The target is erythromycin esterase.

Target sequence: MGDARATDMGQRRGEVNIGQLMREEYGRGKVFNIGFTTHTGTVAAADDWDTPVQLKDVRKSMPGSWEHLFHKAAMPEFALDLRSGSQDLRAALEGPLLERAIGVIYRPRTERQSHYFYASLSNQFDAVIHLDETSALTPLEKAETYPFAV

Starting minibinder sequence: DEVLEPLTLREVFNVLIEIGKKGNIQSAALVFDDDDDDNFKKVIVVPYDDKVVIYRKKNKIVVILQRQR

Co-folded model of the target and the binder:
Amino acid sequence: MGDARATDMGQRRGEVNIGQLMREEYGRGKVFNIGFTTHTGTVAAADDWDTPVQLKDVRKSMPGSWEHLFHKAAMPEFALDLRSGSQDLRAALEGPLLERAIGVIYRPRTERQSHYFYASLSNQFDAVIHLDETSALTPLEKAETYPFAV
Amino acid sequence: DEVLEPLTLREVFNVLIEIGKKGNIQSAALVFDDDDDDNFKKVIVVPYDDKVVIYRKKNKIVVILQRQR
Repeated sequence: MGDARATDMGQRRGEVNIGQLMREEYGRGKVFNIGFTTHTGTVAAADDWDTPVQLKDVRKSMPGSWEHLFHKAAMPEFALDLRSGSQDLRAALEGPLLERAIGVIYRPRTERQSHYFYASLSNQFDAVIHLDETSALTPLEKAETYPFAV
Repeated sequence: DEVLEPLTLREVFNVLIEIGKKGNIQSAALVFDDDDDDNFKKVIVVPYDDKVVIYRKKNKIVVILQRQR
């Protein structure tokens, strides 16, 4: 999660909110916060503190959430720049709608109570990246050079 | 050992999309090295145990995953 005023139950239990920390250290004008949303996939998470990390299926996002709204766009990935985007875009993402937060702990059986909270994306983030399906497989293990076509 | 070249926000988005499809990104905070809003020299990603550093060098975009303890 980006802004410290955003609720993130998993990250709040033992982790400093990176967006708040960076803004405190570097100043608000030097930090650009990006949030990620996903509809389904897998995640590496535990049932509780001090329990083993497992590969867990991420439930399909529930209706009434930001993740489900973005899923209905039927695009596998996209980015929304809220900092330089139109006022109409920021207004559309003001919400509130439910936002799902998965961190160290993922409890799919109680997902609605444990991982969803009402949030304003345009108040939390300077940009949002939606990835409709993700995998918790280990990302790049070592440095890689990415060739980017413009 | 060489002067780093700036990255655009679009280039950063493209990298984050590709990395995110391969897992384990929850959020990111981009820190401007200068006061220029559109020039980024590094990206800090908050996973449990990885840090992503993205920069441009010699007309290539370099992505470094650094394990955190």

All structures and binding effects here are computational predictions, not experimental measurements.

Problem: The budget covers only binder mutants predicted to improve binding. Does Q26N+Y48A+L65I qualify?

Solution: It doesn't; predicted binding falls below that of the starting design, which remains the reference. Binder Tyr48 originally rests against target Gly103 and Val104, and binder Leu65 against target Leu140, while binder Gln26 makes little contact. The mutant cannot be placed reliably, so the cause is unclear.

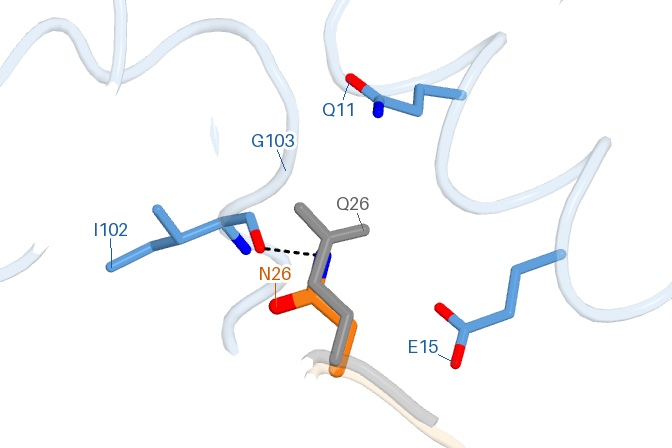
Q26N near target Glu15, Ile102 and Gly103, with the old side chain gray, the new one orange and target residues blue. Here and below, any dashes link polar atoms that lie close in one sampled model; the text goes by what most predictions agree on, which may be fewer bonds.

Problem: Evaluate K22R+Q26N+D38E: is it predicted to be better, worse or equivalent?

Solution: About equivalent, so the reference stays. Binder Asn26 hydrogen-bonds to the backbones of target Phe36 and Ile102, and binder Arg22 meets target Leu140. Binder position 38 still has no steady partner. The added contacts bring no clear gain.

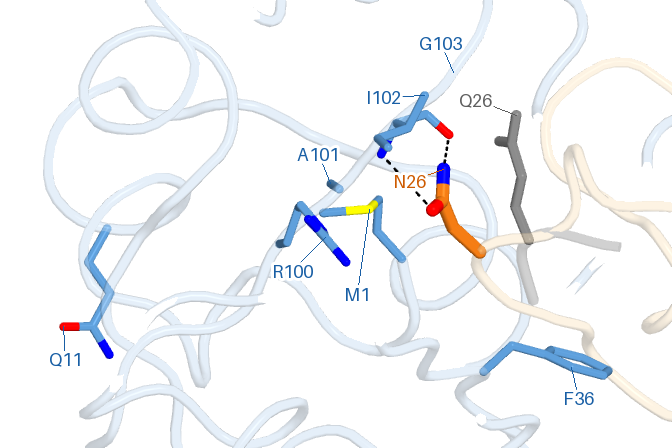
Q26N beside target Phe36, Ala101 and Ile102.

Problem: Say whether K21W+V31L+L65V raises predicted binding.

Solution: It doesn't; predicted binding drops sharply, with no dependable pose. Tryptophan cannot reproduce binder Lys21's salt bridge to target Glu77. That is one plausible cause, though the other mutations may disturb packing on target Tyr26 and Leu140.

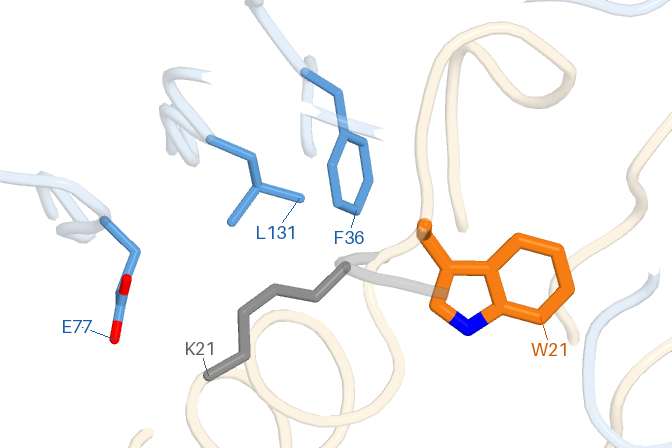
K21W overlaid on the reference pose, near target Phe36, Glu77 and Leu131.

Problem: Would N24H+Y48A help or hurt the modelled interaction?

Solution: Neither, really. Binder His24 reaches target Val43 and Ile102, whereas asparagine only grazes target Ala136. Binder Ala48 gives up most of tyrosine's contact with target Gly103 and Val104, so gain and loss may cancel.

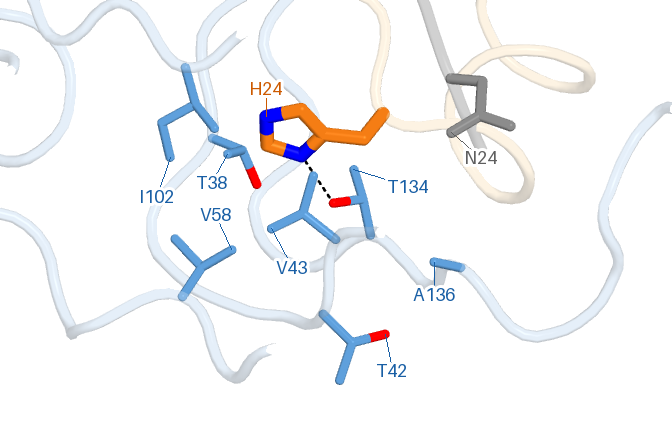
N24H near target Val43, Ile102 and Ala136.

Problem: Would one expect G20M+K21R+N24E+S27M to bind less well than the reference?

Solution: Yes, weaker binding is expected, and the pose is uncertain. Methionine may crowd the space between binder Gly20 and target Leu131 and Thr134. The mutations also risk the salt bridge to target Glu77 and binder Ser27's hydrogen bond to target Met1.

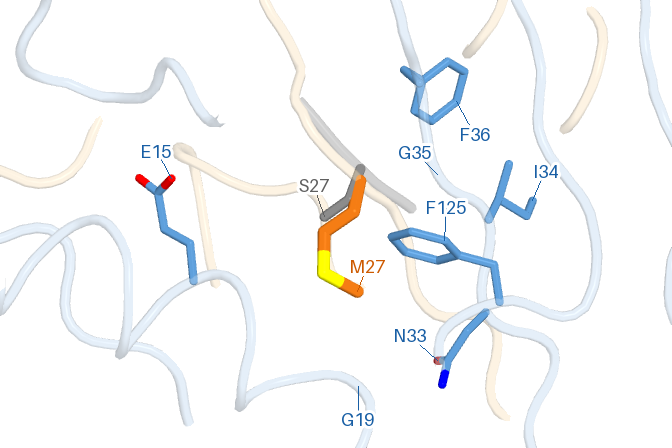
S27M near target Gly19, Asn33 and Phe125.

Problem: Only predicted improvements fit the budget. Does K22F+L65F qualify?

Solution: It doesn't; predicted binding is flat. Binder Phe22 settles against target Leu137, which lysine only brushes. Binder Phe65, however, loses leucine's packing on target Leu140, perhaps trading one hydrophobic contact for another.

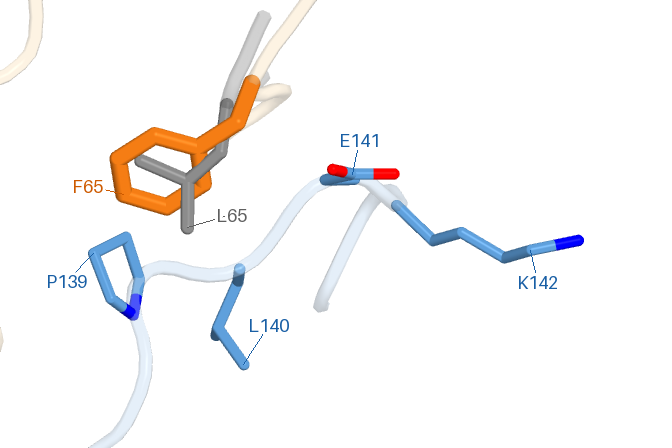
L65F near target Leu140, Glu141 and Lys142.

Problem: Evaluate I19V+Q26A+A28F+L65K: a better, worse or equivalent binder in the prediction?

Solution: Worse, with no trustworthy pose. Binder Ala28 pairs backbone to backbone with target Ile34, where a phenyl ring may not fit. L65K also puts a charge where leucine meets target Leu140. Neither effect is isolated.

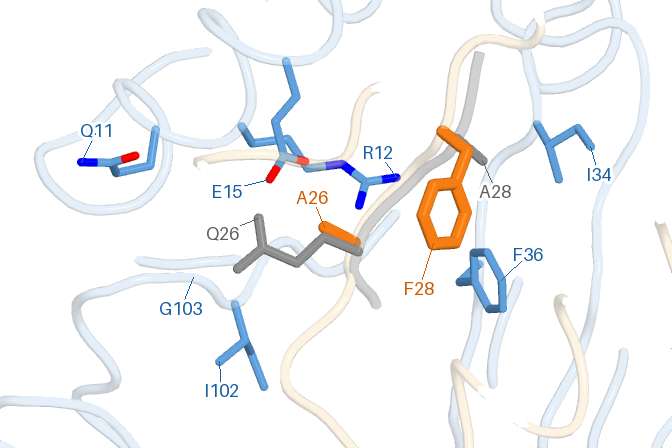
Q26A and A28F near target Ile34, Phe36 and Ile102.

Problem: Say whether L9V+L16H raises computed binding.

Solution: It doesn't; computed binding falls greatly, and placement becomes unreliable. In the reference, binder Leu9 covers target Phe32, and binder Leu16 covers target Phe36 and Ile129. Shorter valine and polar histidine probably suit this hydrophobic face poorly.

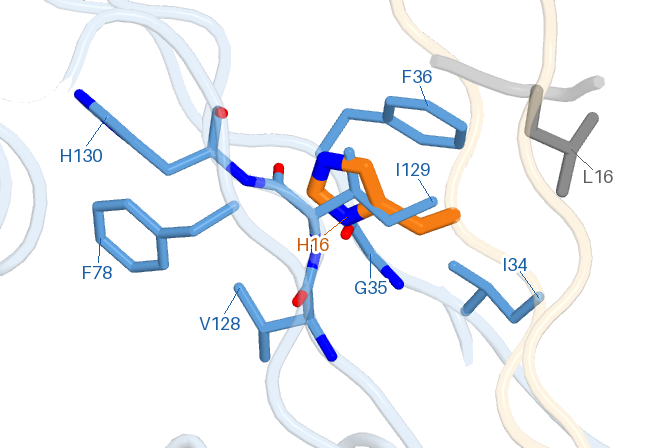
L16H overlaid on the reference pose, near target Ile34, Phe36 and Ile129.

Problem: Would F32Y+V46M+V63A+I64F help or hurt predicted binding?

Solution: Help, and this mutant becomes the reference. Binder Tyr32 keeps the backbone bond to target Lys30 and the packing on target Lys30 and Phe32. Binder Ala63 and Phe64 also preserve their contacts, while binder Met46 loosens against target Ile18. Elsewhere, binder Val15 and Ile19 gain packing on target Tyr146 and Leu140, respectively, which may contribute. No single mutation can be credited.

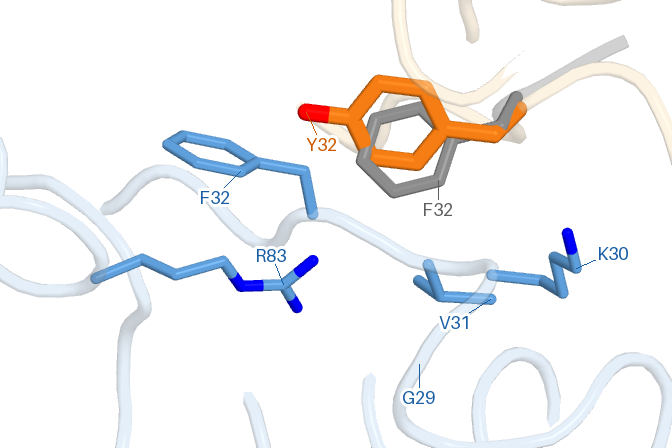
F32Y beside target Lys30, Phe32 and Arg83.

Problem: Would L9K+E11D+N59V be expected to bind the target less well than the reference?

Solution: Yes, weaker binding is predicted. Binder Lys9 still touches target Phe32 and adds a salt bridge to target Asp81, but the shorter binder Asp11 loses target Phe148. The pose shifts, and the helix sheds contacts with target Ile129 and Tyr146, possibly outweighing the new bridge.

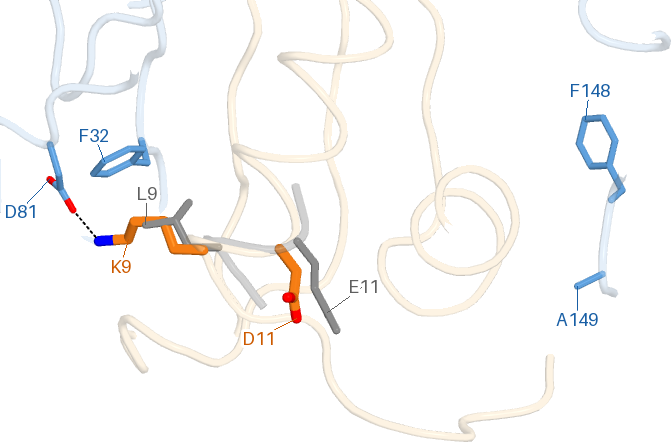
L9K and E11D near target Phe32, Asp81 and Phe148.

Problem: With a budget only for predicted gains, does L16Q+R56L qualify?

Solution: It doesn't; predicted binding goes far down, leaving no reliable pose. Glutamine puts a polar amide where binder Leu16 meets target Phe36 and Ile129, a likely mismatch. Replacing binder Arg56, which lies against target Phe148, may also matter.

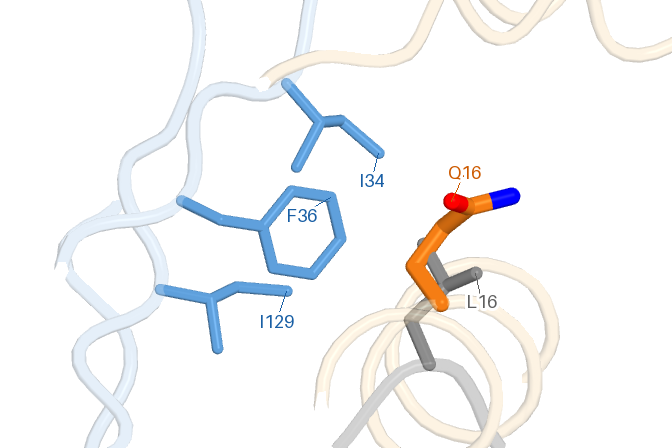
L16Q near target Ile34, Phe36 and Ile129.

Problem: Evaluate N24Y+S27E+D49G: is modelled binding better, worse or equivalent?

Solution: Better, making this the new reference. In a shifted pose, binder residue 24 moves from target Val43 to target Tyr146. Binder Glu27 lies against target Ile18, replacing serine's hydrogen bond to target Met1, while binder position 49 still lacks steady contact. The larger side chains may fit the surface better, but their contributions are not separated.

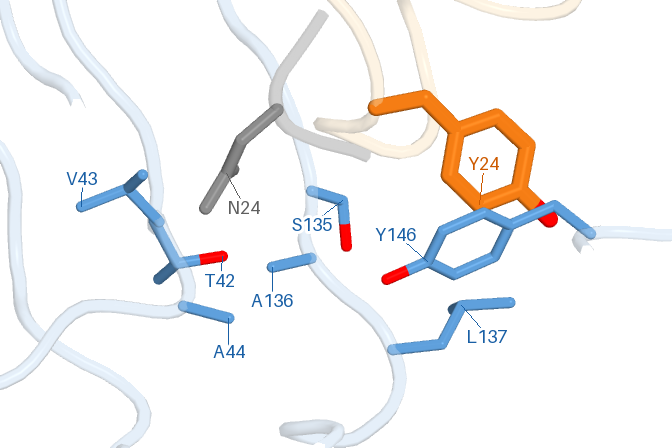
N24Y near target Val43, Leu137 and Tyr146.

Problem: Say whether E27M+I61W is expected to raise binding.

Solution: No; it is expected to lower it greatly. Binder residue 27 loses its charge and exchanges target Ile18 for Gly19 and Asn33. Binder residue 61 exchanges target Val150 for Phe148. Contacts also appear elsewhere, so these changes do not readily explain the drop.

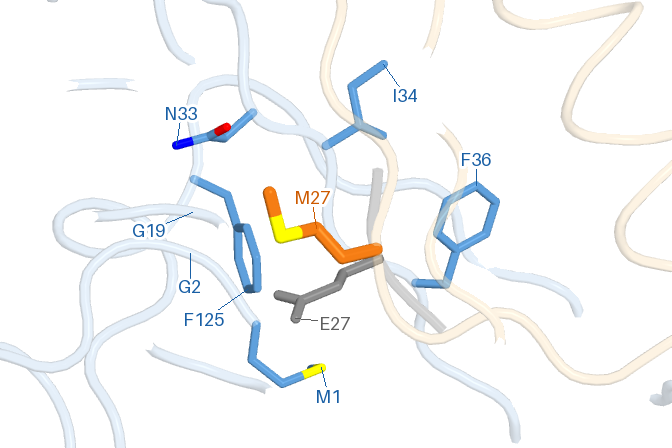
E27M near target Gly19, Asn33 and Phe125.

Problem: Would L9Q+L16V+I19F+R67M help or hurt the computed interaction?

Solution: Hurt, severely, and no credible pose emerges. Binder Leu9 turns polar and binder Leu16 shrinks, probably weakening packing on the target's hydrophobic strands. Binder Ile19, which contacts target Phe148, also grows bulkier, so the blame may be shared.

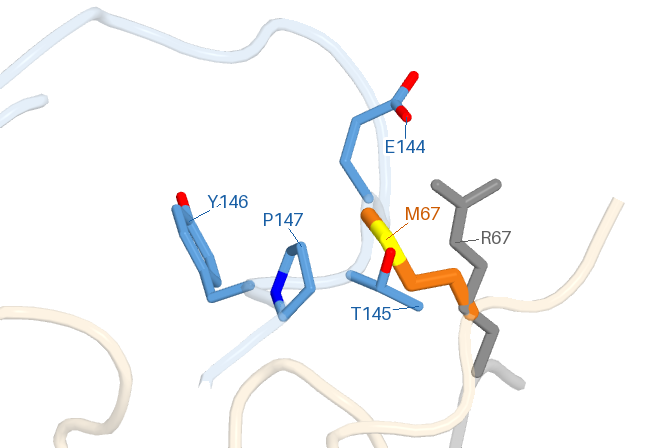
R67M overlaid on the reference pose, near target Glu144 and Tyr146.

Problem: Would one expect F13M+P47L+V52P+L65I to bind less well than the reference?

Solution: Yes, much weaker binding is expected. Binder Phe13 spans target Phe32, Ala79, Asp81 and Ala127, whereas methionine meets target Ile34 and Ile129 in a shifted pose. Binder residue 65 loses target Tyr146. Although binder residue 52 has no steady target contact, proline there could disrupt its strand by removing a backbone hydrogen-bond donor.

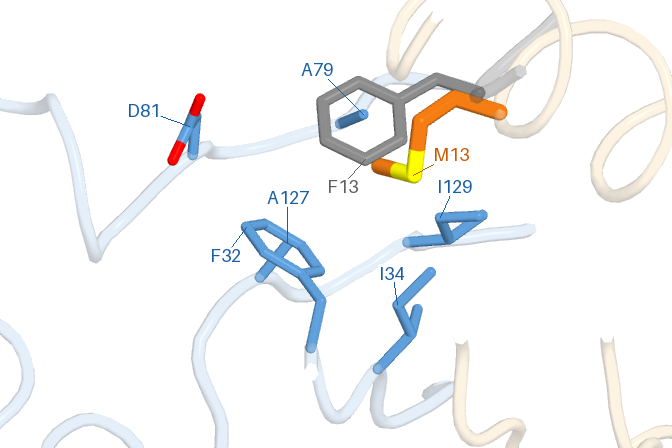
F13M among target Phe32, Ile34, Ala79 and Ile129.

Problem: The budget requires a predicted improvement. Does V15L+I61M qualify?

Solution: It qualifies; predicted binding goes up, and it becomes the reference. Binder Leu15 only skims target Val150, and binder Met61 loses isoleucine's contact with it. The benefit may be indirect: binder Leu9 gains target Asp81, and binder Phe13 trades target Phe32 for Ile34 and Ile129.

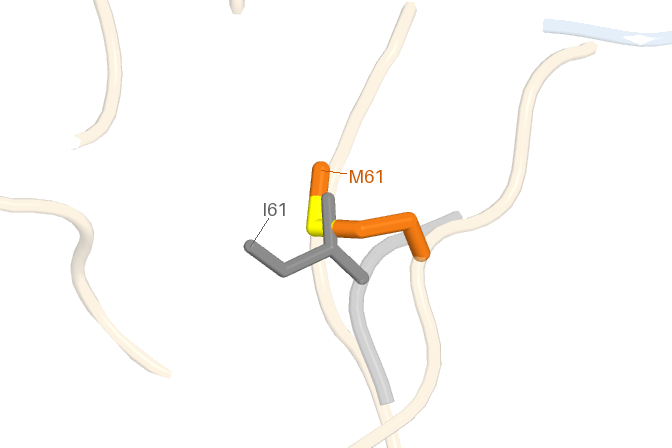
I61M with the old binder overlaid on the new pose, and no target residue close enough to draw.

Problem: Evaluate Y24Q+A28V+I44V+K51L: is predicted binding better, worse or equivalent?

Solution: Far worse. In the current reference, binder Tyr24 nestles among target Thr38, Val43, Val58 and Ile102. As the pose shifts, glutamine keeps only Val43 of these, though it hydrogen-bonds to the backbones of target Ala44 and Leu137. Binder Val28 retains alanine's contacts, but binder Val44 and Leu51 both lose target Met22, and the salt bridge to target Glu25 disappears. These losses plausibly dominate.

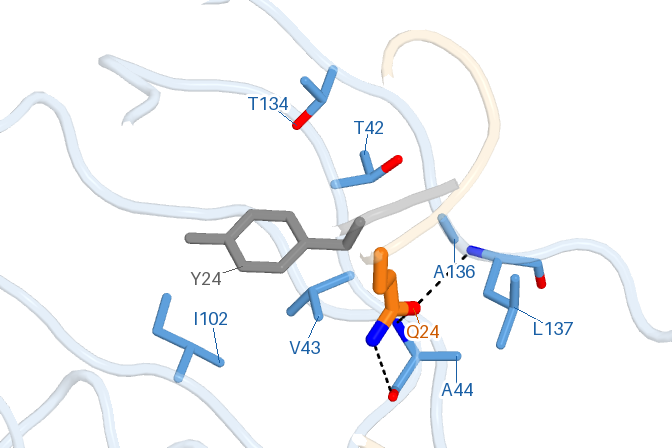
Y24Q near target Val43, Ala44, Ile102 and Leu137.

Problem: Say whether K22H+G23Y+Y48A raises modelled binding.

Solution: It doesn't; it lowers it. Binder His22 keeps the backbone bond to target Leu137, and binder Tyr23 adds one to target Thr134. However, binder Ala48 loses tyrosine's packing on target Ala44, and binder Lys21 loses its salt bridge to target Glu77, which may cost more.

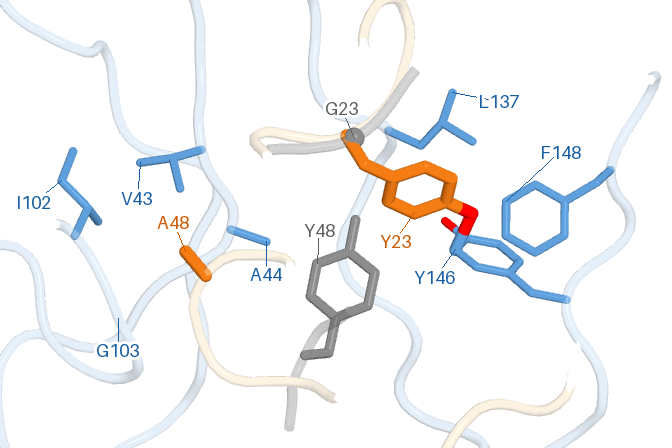
G23Y and Y48A with target Val43, Ala44, Ile102 and Leu137.

Problem: Would I25V+A29L+K51Y help or hurt the predicted interaction?

Solution: Hurt. Binder Val25 still meets target Phe36, and binder Leu29 adds target Val31 and Asn33, but the pose shifts. Binder Tyr51 loses lysine's packing on target Met22 and its salt bridge to target Glu25, a possible cause of the decline.

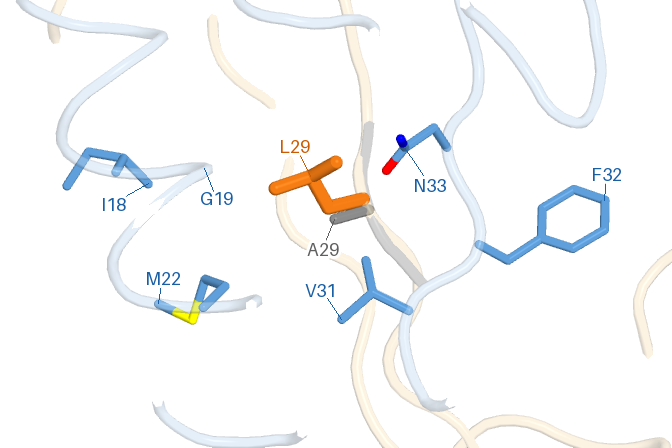
A29L near target Met22, Val31 and Asn33.

The best design overall carries V15L+N24Y+S27E+F32Y+V46M+D49G+I61M+V63A+I64F. It is predicted to bind far better than the start, with a confidently modelled interface.

Final sequence: DEVLEPLTLREVFNLLIEIGKKGYIQEAALVYDDDDDDNFKKVIVMPYGDKVVIYRKKNKMVAFLQRQR

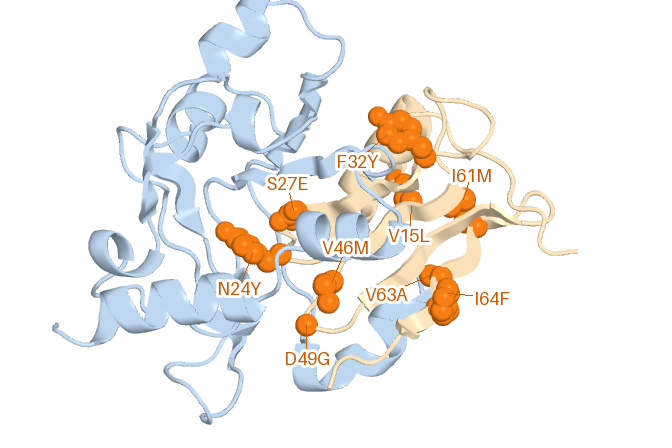
The final complex, with the target pale blue, the binder pale orange and side chains that differ from the start as orange spheres.

Against this target, the predictions favor a binder strand whose residues 28, 30 and 32 pair with the backbones of target Ile34, Phe32 and Lys30. Beside it, they favor a hydrophobic helix face: binder Leu9, Phe13, Leu16 and Ile17, covering target Phe32, Ile34, Phe36, Ile129 and Leu131.

Around this core, the favored design has an aromatic residue at binder position 24 against target Val43 and Ile102, binder Glu27 by target Ile18 and Gly19, and binder Tyr32 hydrogen-bonded to target Arg83. Hydrophobic binder Ile44 covers target Ile18 and Met22, while binder Lys21 and Lys51 pair with target Glu77 and Glu25.

The predictions disfavor polar or smaller replacements for binder Leu9 and Leu16, replacement of binder Phe13 or either bridging lysine, and proline within a strand. Extra contacts alone do not ensure a gain. Because every mutant combines mutations, these preferences for individual positions remain inferences.